Student: The target is a nucleotidyltransferase domain-containing protein from Bacteroidales, possibly just one domain of it.

Target sequence: MVDRRNVIIKEISRLAGQMFSTGTGTVYLYGSQARGDSSPHSDWDILIVTDDSIATDDDFRYFAFPFAEIGWRYGEQITPLHYTKSQWDAEKDTAFYSNVLADAIKL

The binder is a nanobody, numbered sequentially along its chain, and starts as: EVQLLESGGGEVQPGGSLRLSCAASGFTFSDYYMSWYRQAPGKQREWVSTINIEGYTLYAESVKGRFTISRDNAKNTLYLQMSSLRAEDTAVYYCATGEMVDGFYDRGGRIYWGQGTLVTVKP

A model of the two together, with the target as the first chain:
């Protein structure tokens, strides 16, 4: 039986590499899938942080939504969050920021 | 011709609820992803929620748990049920759809917008 977790991580990593081949963004896996304590119905929590220089007027559609579609293709729910670097740095004093960084795996 | 017409906006107290509707025509509604966006005065338009052709949903973190997107393919209508409304939810809300390729969203494709419906949450 094919290991679903490894397939999903590989597909997310492949898309991240294509999308950010020039180093203009970084994709992280966080939450239970990153910790390895997920249940069969756990979402895949993905953080996408992009350089301010590549910002668009619809960053979610351009940088985040394609990861959700990977999930749907494999019967999984991928929940992507997108921030520009400036937006992400502005979150540094929040509990959310600290919790994400505690678990994050760069893909 | 793609046409999207929003309705259901209005004035509401904090903690209140509203249900927005979007009547769609000019395309095969059931074959398209549908989205809500919003734009507060002086700010950039921001994504709120998307529902795919199979009913899977995504939400912006700021509205998760408070807003529910849904669709009625028989009526060609998209909905946004908003609850626990806050002052920062005050905005013009737009219905939107995008071009599709082989059943998936064409991220480089054109987006089609409605005219918007105003939601005002009193301070």
């Amino acid at each position: 039986m094919v290991d679903r977790r490894n397939v999903i991580i590989k597909e997310i990593s492949r898309l991240a590499g294509q999308m950010f081949s020039t180093g203009t963004g970084t994709v992280y896996l966080y939450g239970s899938q990153a910790r390895g304590d997920s249940s069969p119905h756990s979402d895949w929590d993905i953080l996408i942080v992009t350089d301010d220089s590549i910002a668009t007027d619809d960053d979610f559609r351009y940088f985040a939504f394609p990861f959700a579609e990977i999930g749907w293709r494999y019967g999984e729910q991928i929940t992507p969050l997108h921030y520009t670097k400036s937006q992400w740095d502005a979150e540094k004093d929040t509990a959310f920021y600290s919790n994400v960084l505690a678990d994050a795996i760069k893909l | 011709e793609v046409q999207l017409l929003e309705s259901g906006g209005g004035e509401v107290q904090p903690g209140g609820s509203l249900r927005l509707s979007c009547a769609a025509s000019g395309f095969t509604f059931s074959d398209y992803y549908m989205s809500w966006y919003r734009q507060a005065p002086g700010k950039q338009r921001e994504w709120v929620s998307t529902i795919n052709i199979e009913g899977y949903t995504l939400y912006a973190e700021s509205v998760k748990g408070r807003f529910t997107i849904s669709r009625d393919n028989a009526k060609n209508t998209l909905y946004l049920q908003m609850s626990s409304l806050r002052a920062e939810d005050t905005a013009v809300y737009y219905c939107a759809t995008g071009e599709m390729v082989d059943g998936f969203y064409d991220r480089g494709g054109r987006i089609y917008w409605g005219q918007g419906t105003l939601v005002t949450v009193k301070p």

What site does it sit on?

Tutor: A largely helical surface, where the target's aromatic F60, F65 and W72 lie among charged D58, R61 and E69. All three CDR loops touch the site, while the binder's framework puts Y37 against D58 and W47 against F60. Every structure and every verdict on binding here comes from computation, not measurement.

Student: The first mutant is N52S/E99D/F104R. Binder N52 touches target W72, F104 touches target E69, and E99 has no steady partner. What happens?

Tutor: Predicted binding is far weaker, and the nanobody has no reliable placement. With no new contacts to inspect, the loss can't be assigned to any one change. The starting design remains the incumbent, our best so far.

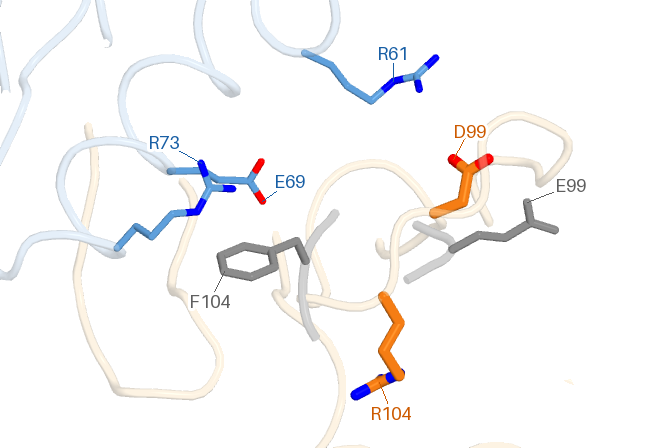
F104R and E99D overlaid on the earlier pose near target R61, E69 and R73, with old side chains gray, new ones orange and target residues blue. Each close-up shows one of several predicted models, with close polar atoms joined by dashes; the text counts only contacts that most of the models share.

Student: What about N52S alone, at that CDR2 contact with target W72?

Tutor: Predicted binding is stronger, so this becomes the incumbent. S52 still touches W72, and the smaller side chain may fit more comfortably beside the indole ring. The previous loss therefore probably involved E99D, F104R or both.

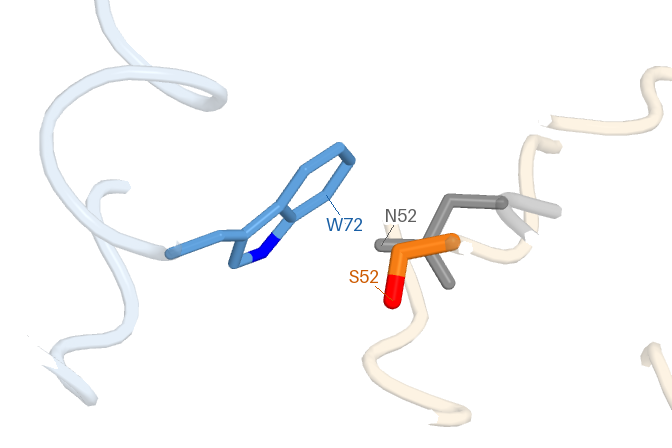
N52S beside target W72.

Student: Next is G98M/G109S/I111D, in CDR3. G98 has no steady contact, G109 makes a backbone hydrogen bond to target R61, and I111 rests against that arginine.

Tutor: This gives far stronger predicted binding, and all three changes are carried forward. The pose shifts. M98 lies against target F60, R61 and F65, D111 forms a salt bridge with R61, and S109 has no lasting contact. Binder M100 now meets target E69, which F104 and Y105 leave, and F104 reaches target L15. Added hydrophobic packing and a complementary charge plausibly both help, but this mutant can't separate them.

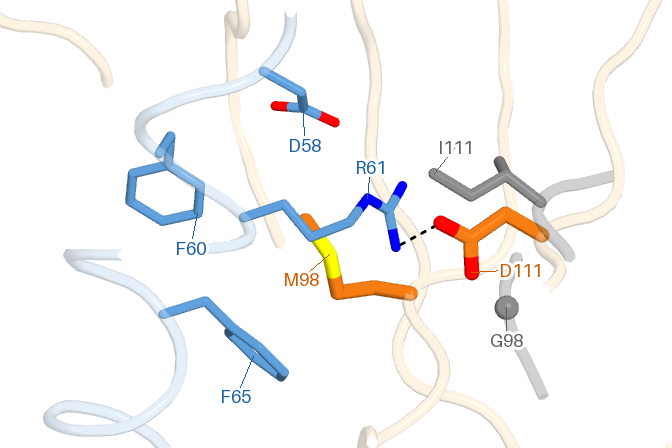
G98M and I111D with target D58, F60, R61 and F65.

Student: How does M98E/E99D/M100I fare? M98 has those contacts with target F60, R61 and F65, E99 grazes R61, and M100 touches E69.

Tutor: It is far weaker in predicted binding. E98 makes a salt bridge with R61 and keeps F65 but loses F60. I100 touches target F65, P66 and E69, while binder Y37 loses its hold on D58. A carboxylate may be poorly suited to the aromatic patch even with a charge partner, though the other changes could contribute.

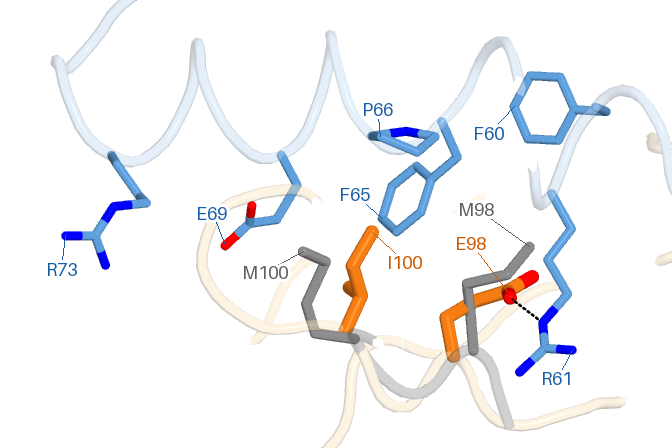
M98E and M100I among target F60, R61, F65, P66 and E69.

Student: And F104L? In the incumbent, F104 lies against target L15, Q18 and M19.

Tutor: Predicted binding is about the same, so F104 stays. Leucine keeps only L15 of those partners, and binder M100 moves from target E69 to P66. The ring's broader contact seems dispensable.

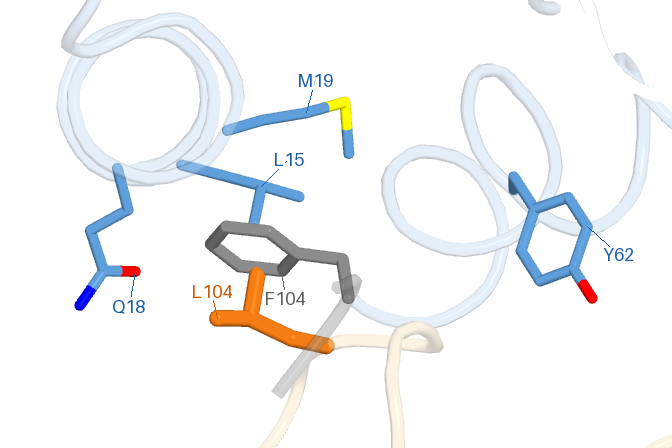
F104L near target L15, Q18 and M19.

Student: Then comes L58N/T97D/Y105I. L58 touches target W72 and P80, T97 has a backbone hydrogen bond to R61, and Y105 currently has no stable partner.

Tutor: Much weaker binding is predicted, with no dependable pose. Asparagine would bring a polar amide onto a nonpolar surface, which is one possible cause, but either CDR3 change could also matter.

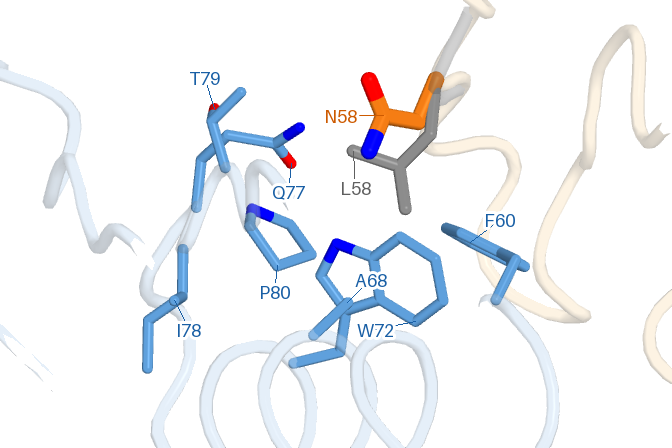
L58N overlaid on the earlier pose near target W72, T79 and P80.

Student: What of M98G/D111V? M98 sits on target F60, R61 and F65, and D111 pairs with R61.

Tutor: Predicted binding becomes far weaker, and no convincing complex emerges. Glycine has no side chain to pack and valine has no charge, so the likely cost is losing both kinds of interaction around R61.

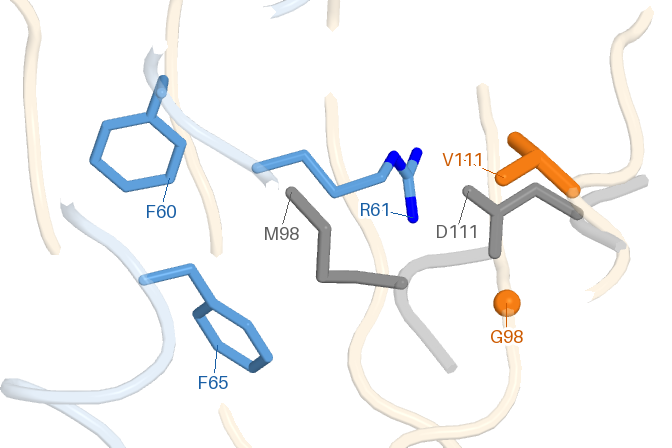
M98G and D111V overlaid on the earlier pose with target F60, R61 and F65.

Student: Suppose only the residue paired with target R61 changes, as D111W.

Tutor: That alone makes predicted binding far weaker and leaves the placement uncertain. Position 111 clearly matters in this design. The cause could be the missing salt bridge, tryptophan's bulk, or both.

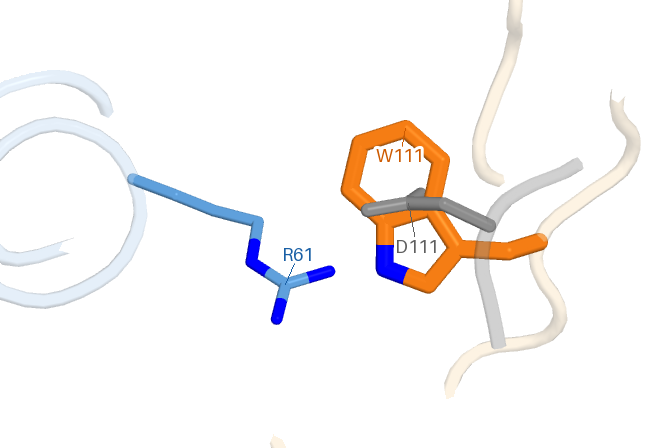
D111W beside target R61.

Student: F104Y returns to the ring on target L15, Q18 and M19. What does it do?

Tutor: It leaves predicted binding essentially unchanged, and the incumbent stands. Y104 touches target P66 instead. Since phenylalanine, leucine and tyrosine fare alike with different contacts, that patch probably contributes little.

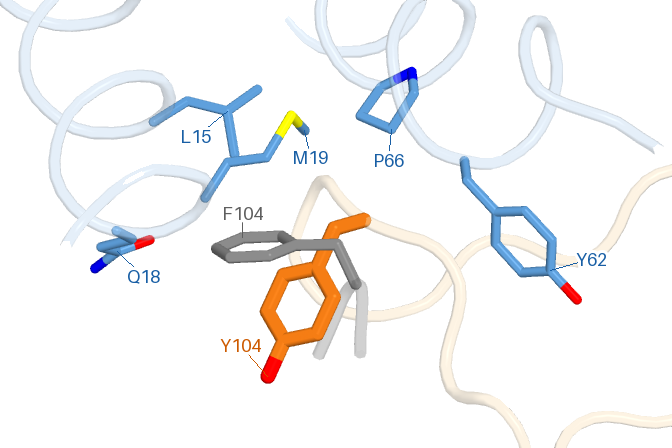
F104Y with target L15, Q18, M19 and P66.

Student: Now Y33K/M98I. Y33, in CDR1, touches target F65, E69 and W72, while M98 touches F60, R61 and F65.

Tutor: The prediction is far weaker binding, without a trustworthy pose. Lysine might seem a partner for E69, but it would replace a ring with a charged chain beside two aromatics. Branched isoleucine might also fit less well than flexible methionine. Neither effect is isolated here.

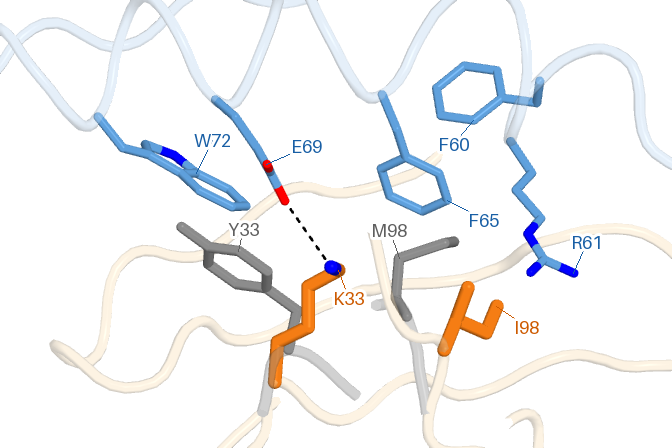
Y33K and M98I near target F60, R61, F65, E69 and W72.

Student: How about Y33H/M100L? Y33 has those same partners, and M100 touches target E69.

Tutor: Predicted binding is stronger, and both changes enter the incumbent. H33 keeps F65 and W72 but gives up E69, while L100 spreads across target F65, P66 and E69. Binder Y37 also gains a hydrogen bond to R61. A smaller ring may preserve the aromatic packing while leucine covers more of the helix, though the credit belongs to the pair.

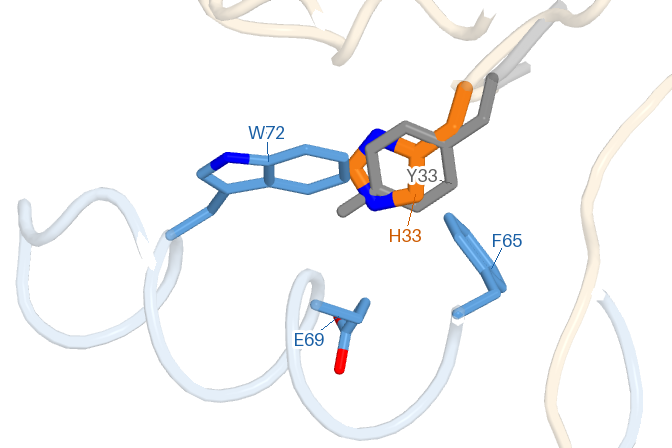
Y33H with target F65, E69 and W72.

Student: Consider T50W/T57S/D111Y. T50 touches target F65, T57 makes a backbone hydrogen bond to Q77, and D111 pairs with R61.

Tutor: Binding is predicted to be far weaker, and the nanobody can't be placed reliably. D111Y resembles D111W in exchanging the charge for a large ring, which may be enough. Tryptophan at 50 could add crowding.

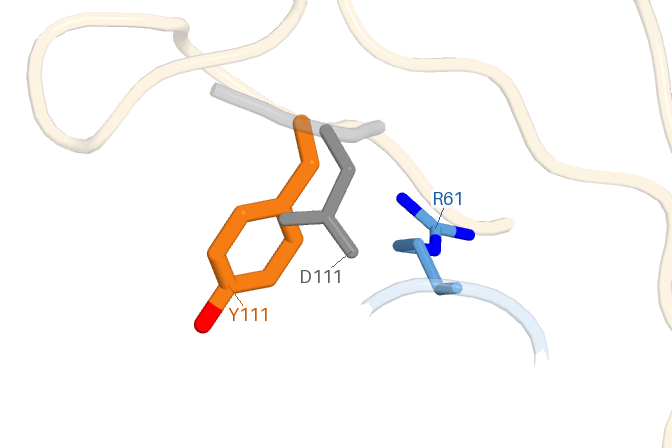
D111Y overlaid on the earlier pose beside target R61.

Student: What happens with Y56I/L58N? Y56 lies on target W72 and hydrogen bonds to the backbone of G75, and L58 now touches W72, T79 and P80.

Tutor: Far weaker predicted binding follows, with no credible pose. Isoleucine lacks tyrosine's ring and hydroxyl, and asparagine is much more polar than leucine, so together they probably undo the packing around W72.

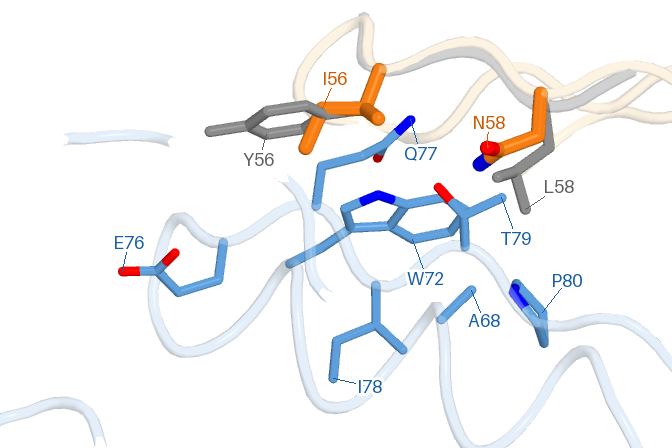
L58N and Y56I overlaid on the earlier pose near target W72, T79 and P80.

Student: And L58P by itself, at that contact with target W72, T79 and P80?

Tutor: Here too predicted binding is far weaker, and the pose is unresolved. This singles out position 58, although proline could distort the binder's backbone as well as remove leucine's packing.

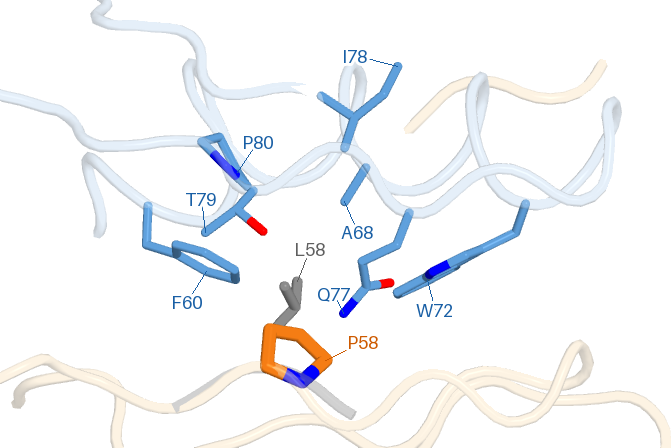
L58P overlaid on the earlier pose with target W72, T79 and P80.

Student: Next, E54N/M98G. E54 only brushes target W72, and M98 rests on F60, R61 and F65.

Tutor: Predicted binding comes out far weaker, with no well-defined complex. Losing methionine's packing is the likelier cause, given how little E54 touches and how the other M98G mutant fared, but that remains an inference.

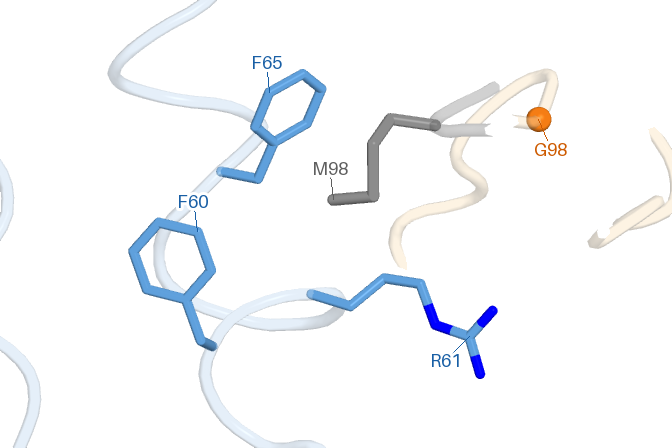
M98G beside target F60, R61 and F65.

Student: What about S52G/M98I/Y105F? S52 touches target W72, M98 has its usual partners, and Y105 now lies against target R61 and Y62.

Tutor: Predicted binding is weaker, so the incumbent holds. G52 scarcely reaches W72, whereas I98 and F105 keep their predecessors' partners. Binder L58 trades target P80 for F60 and A68, and D111 loses its packing against R61. Small differences in fit may add up, but the contacts reveal no clear culprit. Because I98 allows a pose here, Y33K looks more suspect in the earlier pair.

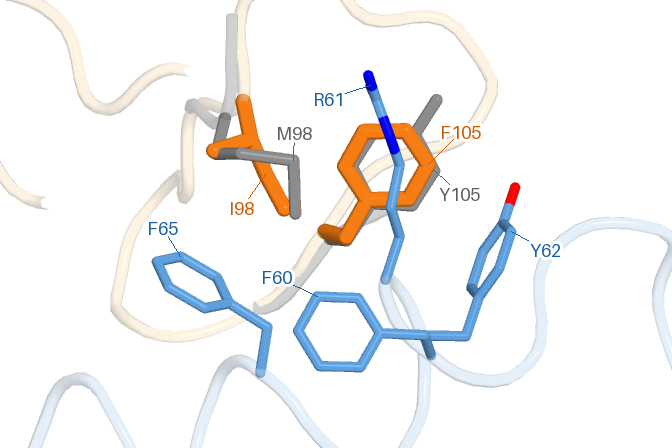
M98I and Y105F with target F60, R61, Y62 and F65.

Student: E54L/Y56H/L58N is all in CDR2. E54 skims target W72, Y56 engages W72 and G75, and L58 touches W72, T79 and P80.

Tutor: The result is much weaker predicted binding and no reliable placement. Each mutant containing L58N has fared this way, suggesting a need for a nonpolar side chain there, although other changes always accompany it.

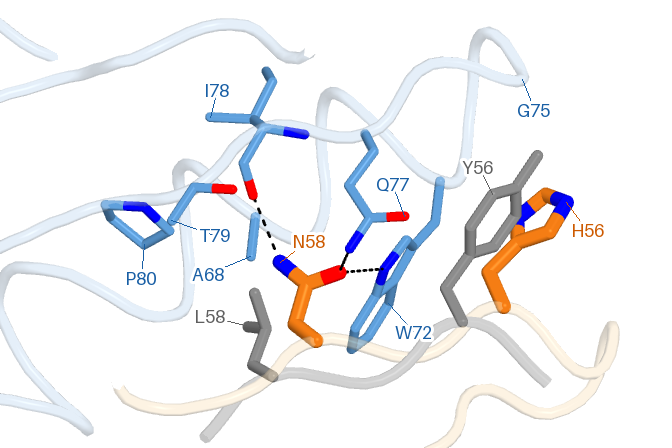
L58N and Y56H near target W72, G75, T79 and P80.

Student: And H33Y/M98D/D111N? H33 touches target F65 and W72, M98 touches F60, R61 and F65, and D111 pairs with R61.

Tutor: Predicted binding is far weaker. Y33 regains target E69. D98 forms a salt bridge with R61 but leaves both phenylalanines, and N111 touches R61 without a charge to pair with it. As with M98E, a salt bridge from position 98 seems a poor substitute for hydrophobic packing, though all three changes may contribute.

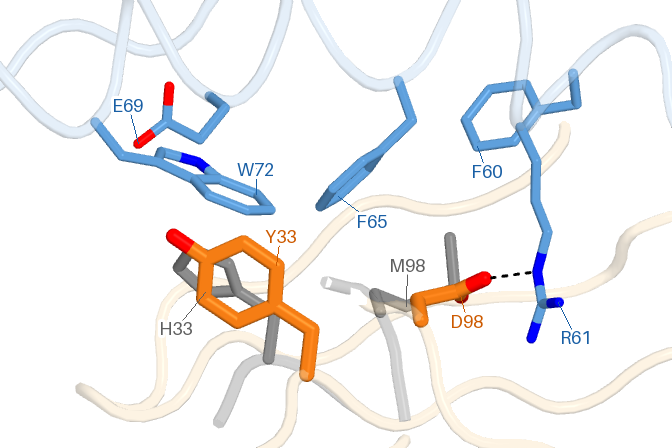
H33Y and M98D with target F60, R61, F65, E69 and W72.

Student: Which design is best overall?

Tutor: The incumbent carrying Y33H/N52S/G98M/M100L/G109S/I111D. Its predicted binding is far stronger than the starting design's, and its interface is modelled with confidence.

Its sequence is: EVQLLESGGGEVQPGGSLRLSCAASGFTFSDYHMSWYRQAPGKQREWVSTISIEGYTLYAESVKGRFTISRDNAKNTLYLQMSSLRAEDTAVYYCATMELVDGFYDRGSRDYWGQGTLVTVKP

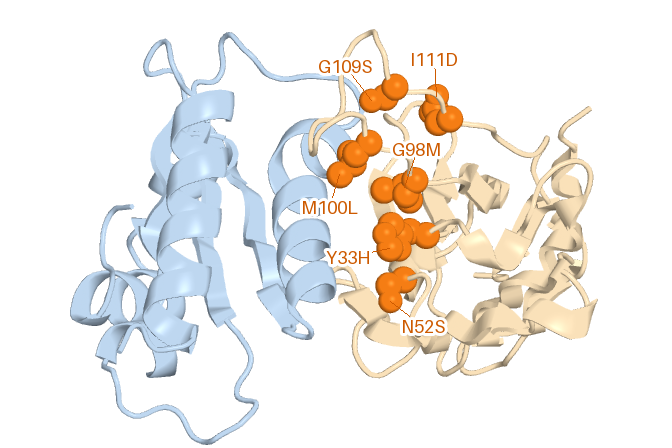
The whole final complex, with the target pale blue, the binder pale orange and side chains that differ from the start as orange spheres.

Student: So what does this target want from a binder?

Tutor: The predictions favor nonpolar cover for its aromatic residues and a well-placed negative charge for R61. In CDR3, that means methionine at 98 against target F60 and F65, leucine at 100 across F65, P66 and E69, and aspartate at 111 beside R61. Around target W72, they favor leucine at 58, a small serine at 52 and rings at 33 and 56. The evidence for 33, 56, 98 and 100 comes only from combined changes. Framework Y37 and W47 also meet the target, but are never varied.

Binder position 104 is more forgiving, accepting phenylalanine, leucine or tyrosine. The predictions argue against tryptophan at 111 and proline at 58 and, less directly, against tyrosine at 111, asparagine at 58, lysine at 33, and glycine or an acidic side chain at 98.